The target is a formylmethanofuran dehydrogenase subunit E domain-containing protein from Campylobacterales.

Target sequence: MIYPEFFNNIETIKLQDKLANFLGTFQNGEVEFSYLDIVKSAGHSCPTVTGAYLMTLEGLKALYPNEIPQRGDIFVEFKEDSNEGVAGVIANVITQITGATETFGFKGIGSNFSRNGLMEFNANISSSVKFTRQDNGNSIEVNYNPNCIPGNPLQQELMQKIMQGIATAEEKISFGKLWQQRVENIFANIDKVITIK

Starting nanobody, numbered sequentially along the chain: QVQLQESGGGLVQAGGSLRLSCAASGTIVRVPLWGWYRQAPGKERELVAGIFRNGKTFYADSVKGRFTISRDNAKNTVYLQMNSLKPEDTAVYYCAVQARDLATGGKYEEYWGQGTQVTVSS

Modelled complex:
Amino acid sequence: MIYPEFFNNIETIKLQDKLANFLGTFQNGEVEFSYLDIVKSAGHSCPTVTGAYLMTLEGLKALYPNEIPQRGDIFVEFKEDSNEGVAGVIANVITQITGATETFGFKGIGSNFSRNGLMEFNANISSSVKFTRQDNGNSIEVNYNPNCIPGNPLQQELMQKIMQGIATAEEKISFGKLWQQRVENIFANIDKVITIK
Amino acid sequence: QVQLQESGGGLVQAGGSLRLSCAASGTIVRVPLWGWYRQAPGKERELVAGIFRNGKTFYADSVKGRFTISRDNAKNTVYLQMNSLKPEDTAVYYCAVQARDLATGGKYEEYWGQGTQVTVSS
């Protein structure tokens, strides 16, 4: 499997998962997700998957200052409904990292370790996503806006050629490289694309 | 539309107990988070306790060990059991809920009750 080299330079997301510890899955429940792990599950690397990863990375840092984030203990709210815009794509990434699900997740053992009921859509929040710790009720809201990080102007022309079936092999490769260059530029400019409240 | 009705407030001596109730009515479909808040005269409204749909709870440090939040999903009701009450617990207590209201198209909103007075005498 060959992928853009910059995927290896992206900060990972480390969490403690108490269910994983309880069941002997990971020592101390420690789990680490790379951007490559997320791309494998999502099936592609794009500004939306990048944004979901960055909202989670930066959001959990703000929610857990000087602490390790607790996987399975984070309540997640979305401004949009699950079928609006790209909210569903973002939610799938957040579920992979935090374990939070709306309905499908693990129902728990007794009163502990549930993963369902941790995600809601169409919420009355001002930002795209809100993360809330269940242990103390503290929360933060996160926005993602990649518009200040433009793609290469040639991307639109190359995409049209590909869709019309007239692109050369070199043009198909060039489009993919330009697409990933924007993704790399977004990762180089987190402070411009992520807003935390 | 969702409406909240608080009850159970009143006057109690220090060291006593009260149980507050908050019932939600209307076209409610889900309640992912219930909260109790309070506001003393001249002070800002503060969070007292919350309960999530999965049953996990949290409390303000000032009430930990003395107050217990619980919910009855069948009755769409949340309770606040307040034990070992102190004069500094005197406040208007508000229930808040985030719930979907089918009458407004299903986007969930935050709703507040009118409040119930709790007065703890020394």

Nothing here is measured: every structure and every change in binding is a computed prediction.

## Step 1: N54V, G106M, K107L

The binder's N54, in CDR2, hydrogen-bonds to the target's S114 and Q134. In CDR3, G106 grazes the target's N122 and K107 packs against it. If these three mutations are tested together, the variant should come out far behind the starting design, which remains the running best.

The model finds no reliable pose. Valine cannot make the side-chain hydrogen bonds of asparagine, a plausible cost, but the three effects cannot be separated.

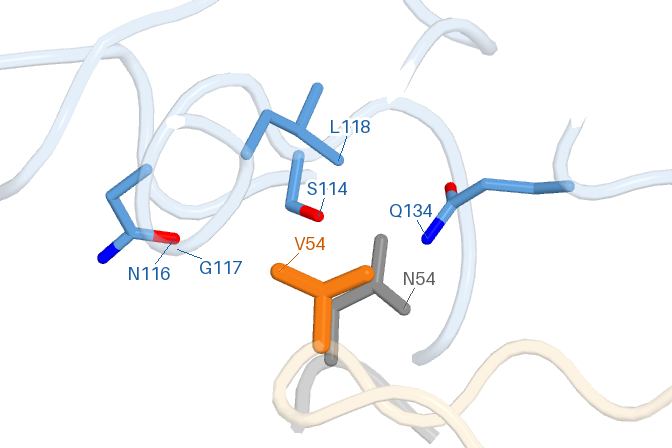
N54V overlaid on the earlier pose near S114 and Q134, with the old side chain in gray, the new one in orange and target residues in blue. Throughout, dashed lines are the polar contacts of just the one model drawn; the text goes by what most predictions agree on, which may be fewer bonds.

## Step 2: R30K, N54S, K56Y

The binder's R30, in CDR1, forms salt bridges with the target's E102 and E120. N54 bonds to the target's S114 and Q134, while its CDR2 neighbor K56 pairs with the target's D73 and lies against Q134. The predicted interaction between the target and this variant suffers badly, and the mutations are dropped.

The binding mode becomes uncertain. Tyrosine removes the charge facing D73, serine shortens the reach of position 54, and lysine is less suited than arginine to spanning two carboxylates. Any of these could contribute.

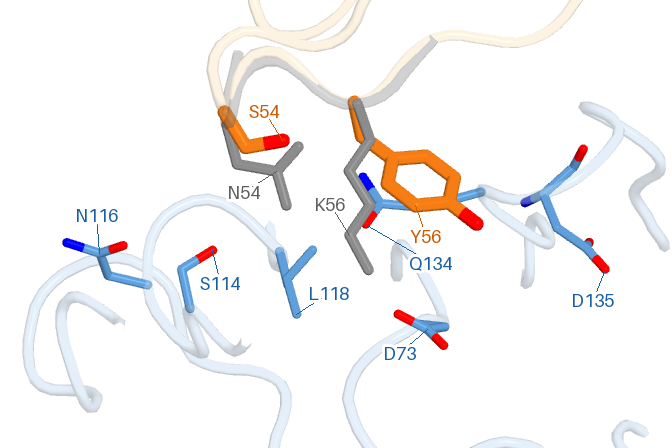
N54S and K56Y overlaid on the earlier pose, near the target's D73, S114 and Q134.

## Step 3: R53Y

R53, in the binder's CDR2, makes a salt bridge with the target's E120. The R53Y variant shows essentially unchanged predicted binding, so the running best stays.

The tyrosine only brushes the target's G117. The lost salt bridge appears dispensable, perhaps because the binder's R30 already pairs with E120.

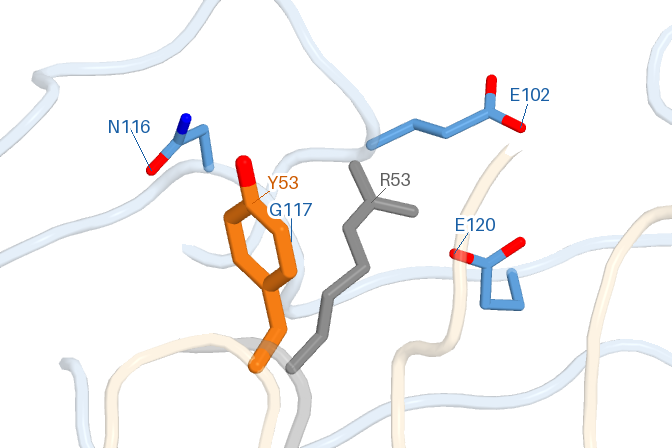
R53Y with the target's E102, G117 and E120.

## Step 4: F52L, R100V, K107E

The binder's F52, in CDR2, rests on the target's F75, T132 and Q134. In CDR3, R100 hydrogen-bonds to the backbone of the target's F121, and K107 lies against N122. Under these mutations, the interface is expected to become much weaker than that of the running best, and none is kept.

No dependable pose emerges. The variant gives up an aromatic ring and a hydrogen-bond donor, and adds negative charge toward an acidic surface. This step cannot tell which matters most.

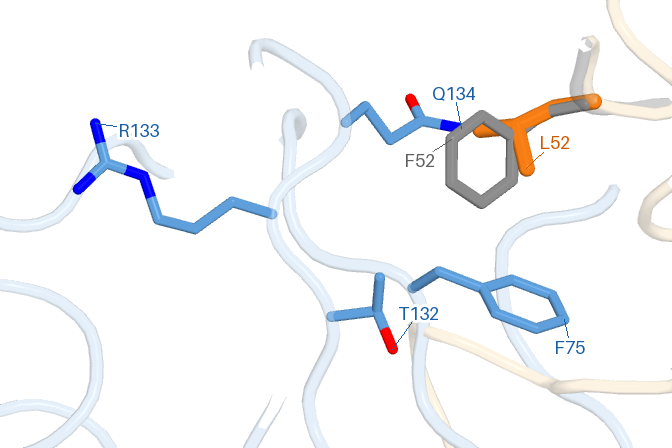
F52L overlaid on the earlier pose, beside the target's F75, T132 and Q134.

## Step 5: F52D

This mutation changes only the binder's F52, the ring against the target's F75, T132 and Q134. If F52D is tested, it should fall far behind the running best, so phenylalanine stays.

The model cannot place the variant with confidence. Aspartate is short and charged, so it probably fails to cover F75 and is costly to strip of water there.

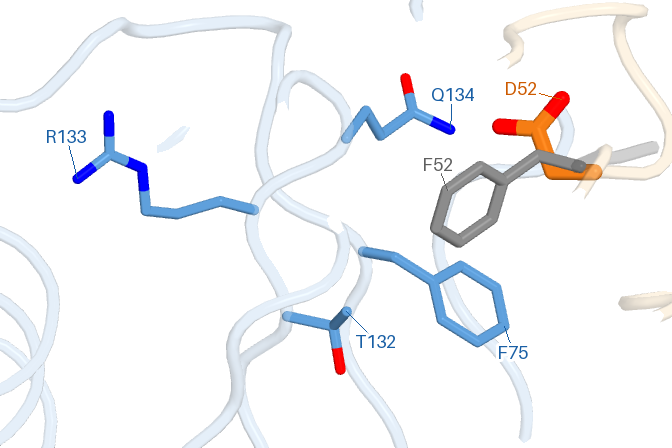
F52D overlaid on the earlier pose, with the target's F75, T132 and Q134.

## Step 6: R53K

Lysine replaces the binder arginine that pairs with the target's E120, keeping the positive charge. The computed interaction between the target and the R53K variant is about the same as for the running best, which is retained.

K53 makes no lasting contact with the target. Two quite different replacements now lose the salt bridge without clear cost, suggesting that position 53 contributes little.

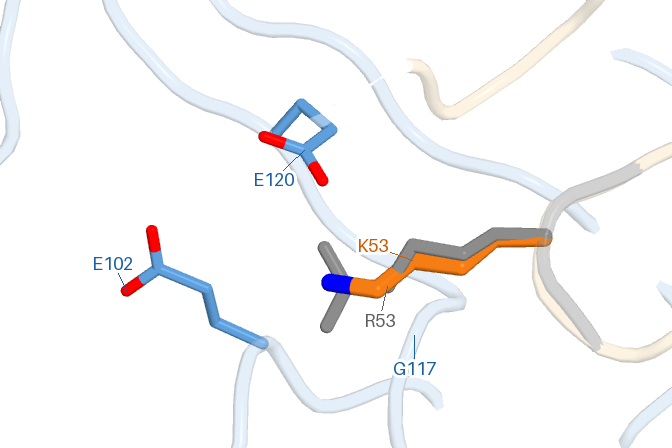
R53K near the target's E102, G117 and E120.

## Step 7: N54G

Glycine removes the binder side chain that hydrogen-bonds to the target's S114 and Q134. The N54G variant shows much poorer predicted binding than the running best and is discarded.

Its pose is unresolved. The asparagine amide can both donate and accept hydrogen bonds, which likely anchors CDR2 between these polar partners; glycine may also loosen the loop. Losing N54 could be enough to explain steps 1 and 2, though their other mutations may matter too.

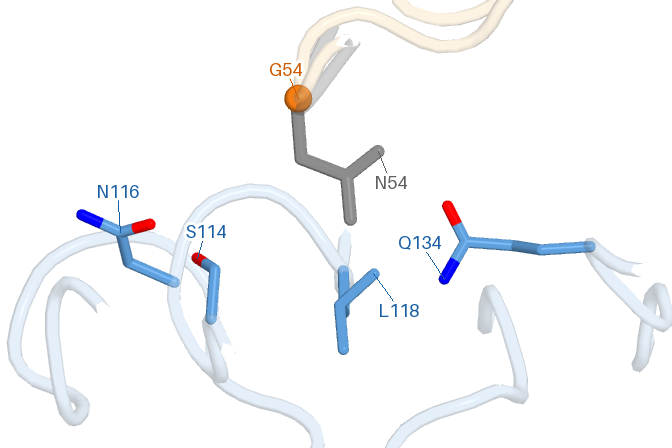
N54G beside the target's S114, N116, L118 and Q134.

## Step 8: Y108W

Y108, in the binder's CDR3, packs against the target's E120, N122 and A123, and its backbone hydrogen-bonds to that of N122. Under Y108W, the modelled interface becomes weaker than that of the running best, and tyrosine stays.

There is no trustworthy pose to inspect. One possibility is that the larger indole fits poorly where the two backbones must approach closely.

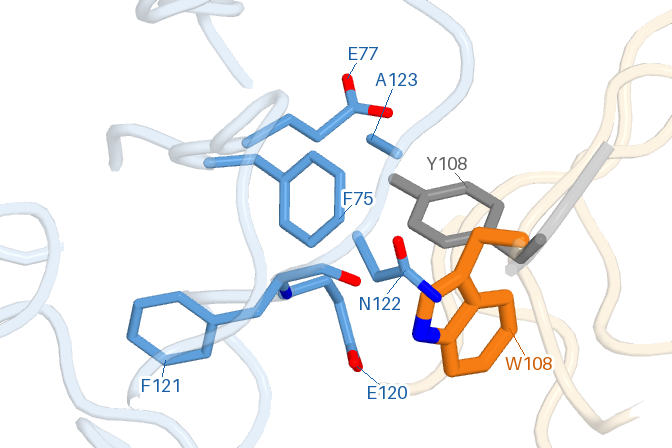
Y108W among the target's E77, E120, N122 and A123.

## Step 9: F58M

The binder's F58, in CDR2, lies over the target's N136 and G137. If F58M is tested, it should finish well behind the running best, by a large margin, so it is not kept.

The model settles on no clear arrangement. Glycine leaves the target backbone exposed, and a flat, rigid ring probably covers that surface better than flexible methionine does.

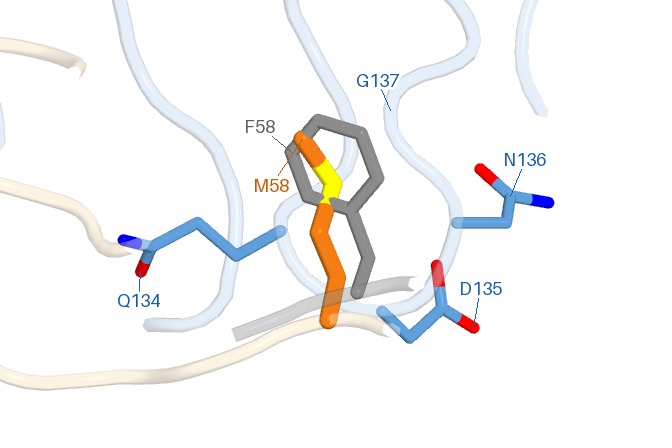
F58M next to the target's D135, N136 and G137.

## Step 10: F52G, K107R, Y108H

The binder's F52 contacts the target's F75, T132 and Q134. K107 leans on the target's N122, and Y108 meets E120, N122 and A123, with a backbone hydrogen bond to N122. The predicted interaction between the target and this variant suffers heavily, leaving the running best in place.

No convincing pose results. Removing the F52 ring is a likely cause given step 5, so little can be concluded about K107R or Y108H.

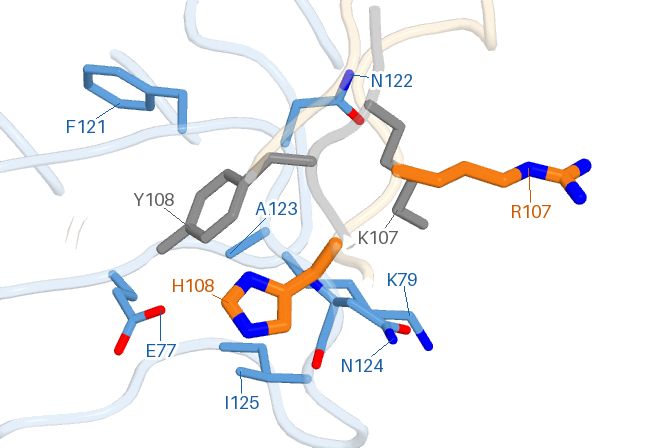
Y108H and K107R overlaid on the earlier pose, near the target's N122, A123 and N124.

## Step 11: F52H

Histidine puts a smaller, polar ring in place of the binder phenylalanine that meets the target's F75, T132 and Q134. The F52H variant shows far poorer computed binding than the running best and is set aside.

Its placement is again uncertain. Aromatic character alone seems insufficient; the patch beside F75 probably needs a nonpolar face of the right size.

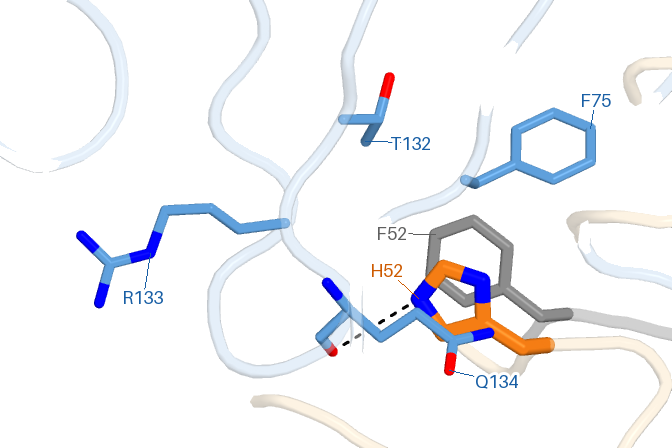
F52H facing the target's F75, T132 and Q134.

## Step 12: Y108L

Leucine replaces the binder tyrosine that packs on the target's E120, N122 and A123 and shares a backbone hydrogen bond with N122. Under Y108L, the interface is predicted to become stronger, and this variant becomes the running best.

L108 still packs against E120 and A123, and its backbone now bonds to the target's N124 as well as N122. The binder's K107 also gains contact with N124, and its Q98 gains a hydrogen bond to the target's E77. A more compact side chain may let CDR3 settle closer to the target backbone, which fits the setback with bulkier tryptophan.

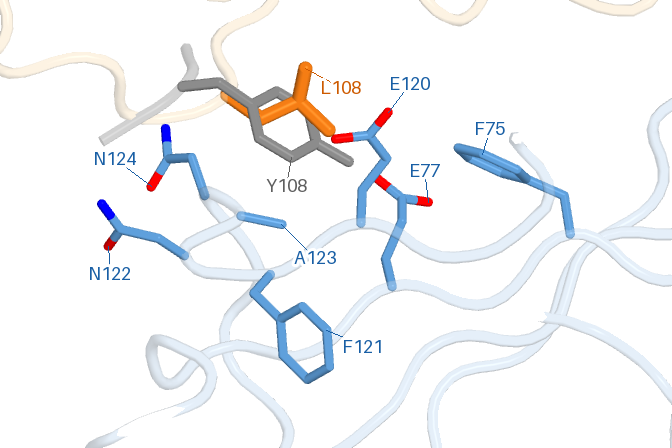
Y108L with the target's E120, N122, A123 and N124.

## Step 13: F52Y

On the Y108L background, this mutation adds a hydroxyl to the binder ring that contacts the target's F75, T132 and Q134. If F52Y is tested, it should trail the running best by a long way, so it is dropped.

Even this small addition leaves no reliable pose. The hydroxyl may lack room or a hydrogen-bond partner, though no contacts are available to confirm either.

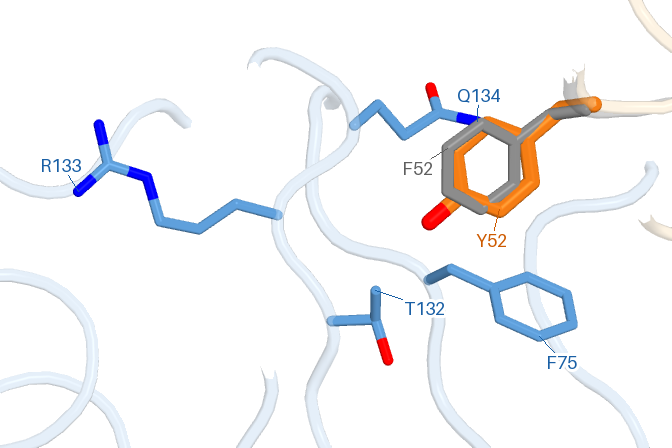
F52Y overlaid on the earlier pose, near the target's F75, T132 and Q134.

## Step 14: F52L

The mutation from step 4 now appears alone, keeping a hydrophobic group where the binder's F52 meets the target's F75, T132 and Q134. The modelled interaction between the target and the F52L variant suffers greatly relative to the running best, and F52 is retained.

The pose is poorly defined. Branched leucine presumably cannot reproduce the flat face of the ring. With the other replacements, this suggests that the site needs both the shape and the nonpolar character of phenylalanine.

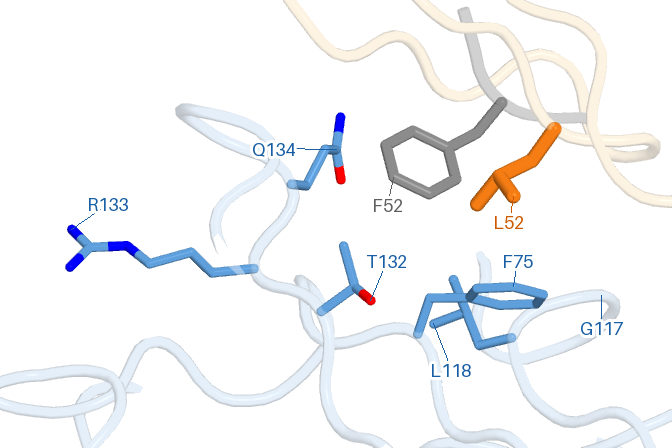
F52L with the target's F75, L118, T132 and Q134.

## Step 15: Q98R

Q98, in the binder's CDR3, has hydrogen-bonded to the target's E77 since step 12. The Q98R variant shows far better predicted binding and takes over as the running best, carrying Y108L with it.

R98 both packs against E77 and forms a salt bridge with it. This charge pairing likely outweighs two apparent costs: R98 sits near the target's positive K130, and the binder's R30 loses its salt bridge to the target's E102.

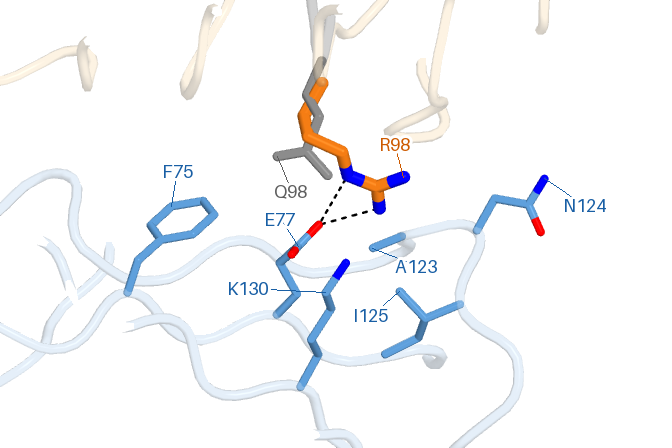
Q98R among the target's E77, N124 and K130.

## Step 16: W34M, T104G, E110T

The binder's W34 is in CDR1, and T104 and E110 are in CDR3; none has a persistent contact with the target. Under these three mutations, the interface is expected to become stronger than that of the running best, and all are carried forward.

The new residues make no steady target contacts either. Elsewhere, the binder's R30 regains the target's E102, and N54 picks up its bond to S114 again. R98 bonds to the backbone of the target's N124 and is no longer close to K130, while F52 loses contact with T132. The effect is probably indirect, through loop shape or reduced negative charge, and no single mutation can be credited.

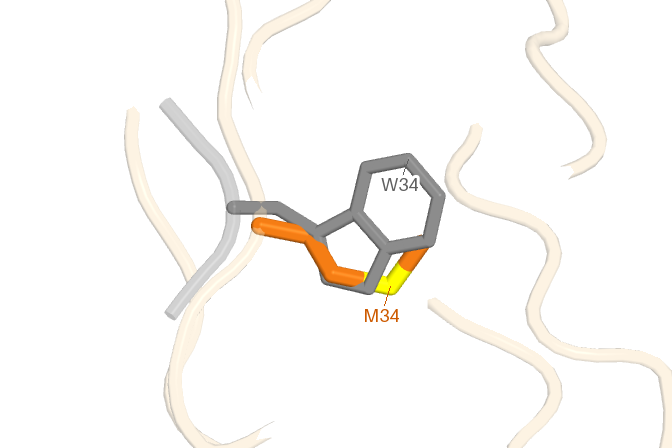
W34M, with no target residue close enough to be drawn.

## What the predictions favor

The best design overall carries W34M, Q98R, T104G, Y108L and E110T. It is predicted to bind far better than the start, with a confidently modelled interface.

Final sequence: QVQLQESGGGLVQAGGSLRLSCAASGTIVRVPLMGWYRQAPGKERELVAGIFRNGKTFYADSVKGRFTISRDNAKNTVYLQMNSLKPEDTAVYYCAVRARDLAGGGKLETYWGQGTQVTVSS

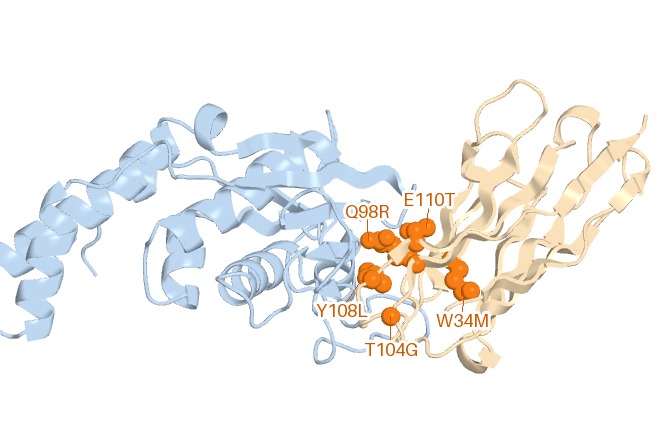
The whole final complex, with the target in pale blue, the binder in pale orange and side chains that differ from the start as orange spheres.

In CDR2, the predictions favor phenylalanine at 52 against the target's F75 and Q134, asparagine at 54 for S114 and Q134, and a flat ring at 58 over N136 and G137. Every replacement tried at these positions is predicted to be very costly, even F52Y. Position 53 tolerates both tyrosine and lysine.

In CDR3, they favor arginine at 98 opposite the target's E77 and a compact hydrophobic residue, leucine, at 108, whose backbone pairs with N122 and N124. Bulky tryptophan at 108 is best avoided. The binder's K107 and E109 add contacts along the same target loop, and its P32 packs on the target's F75 and E120.

Positive side chains meet the target's other acidic residues: R30 pairs with E102 and E120, K56 with D73, and R100 with E120 while also bonding to the F121 backbone. These three are never changed alone, so the case for keeping them rests mainly on their modelled contacts.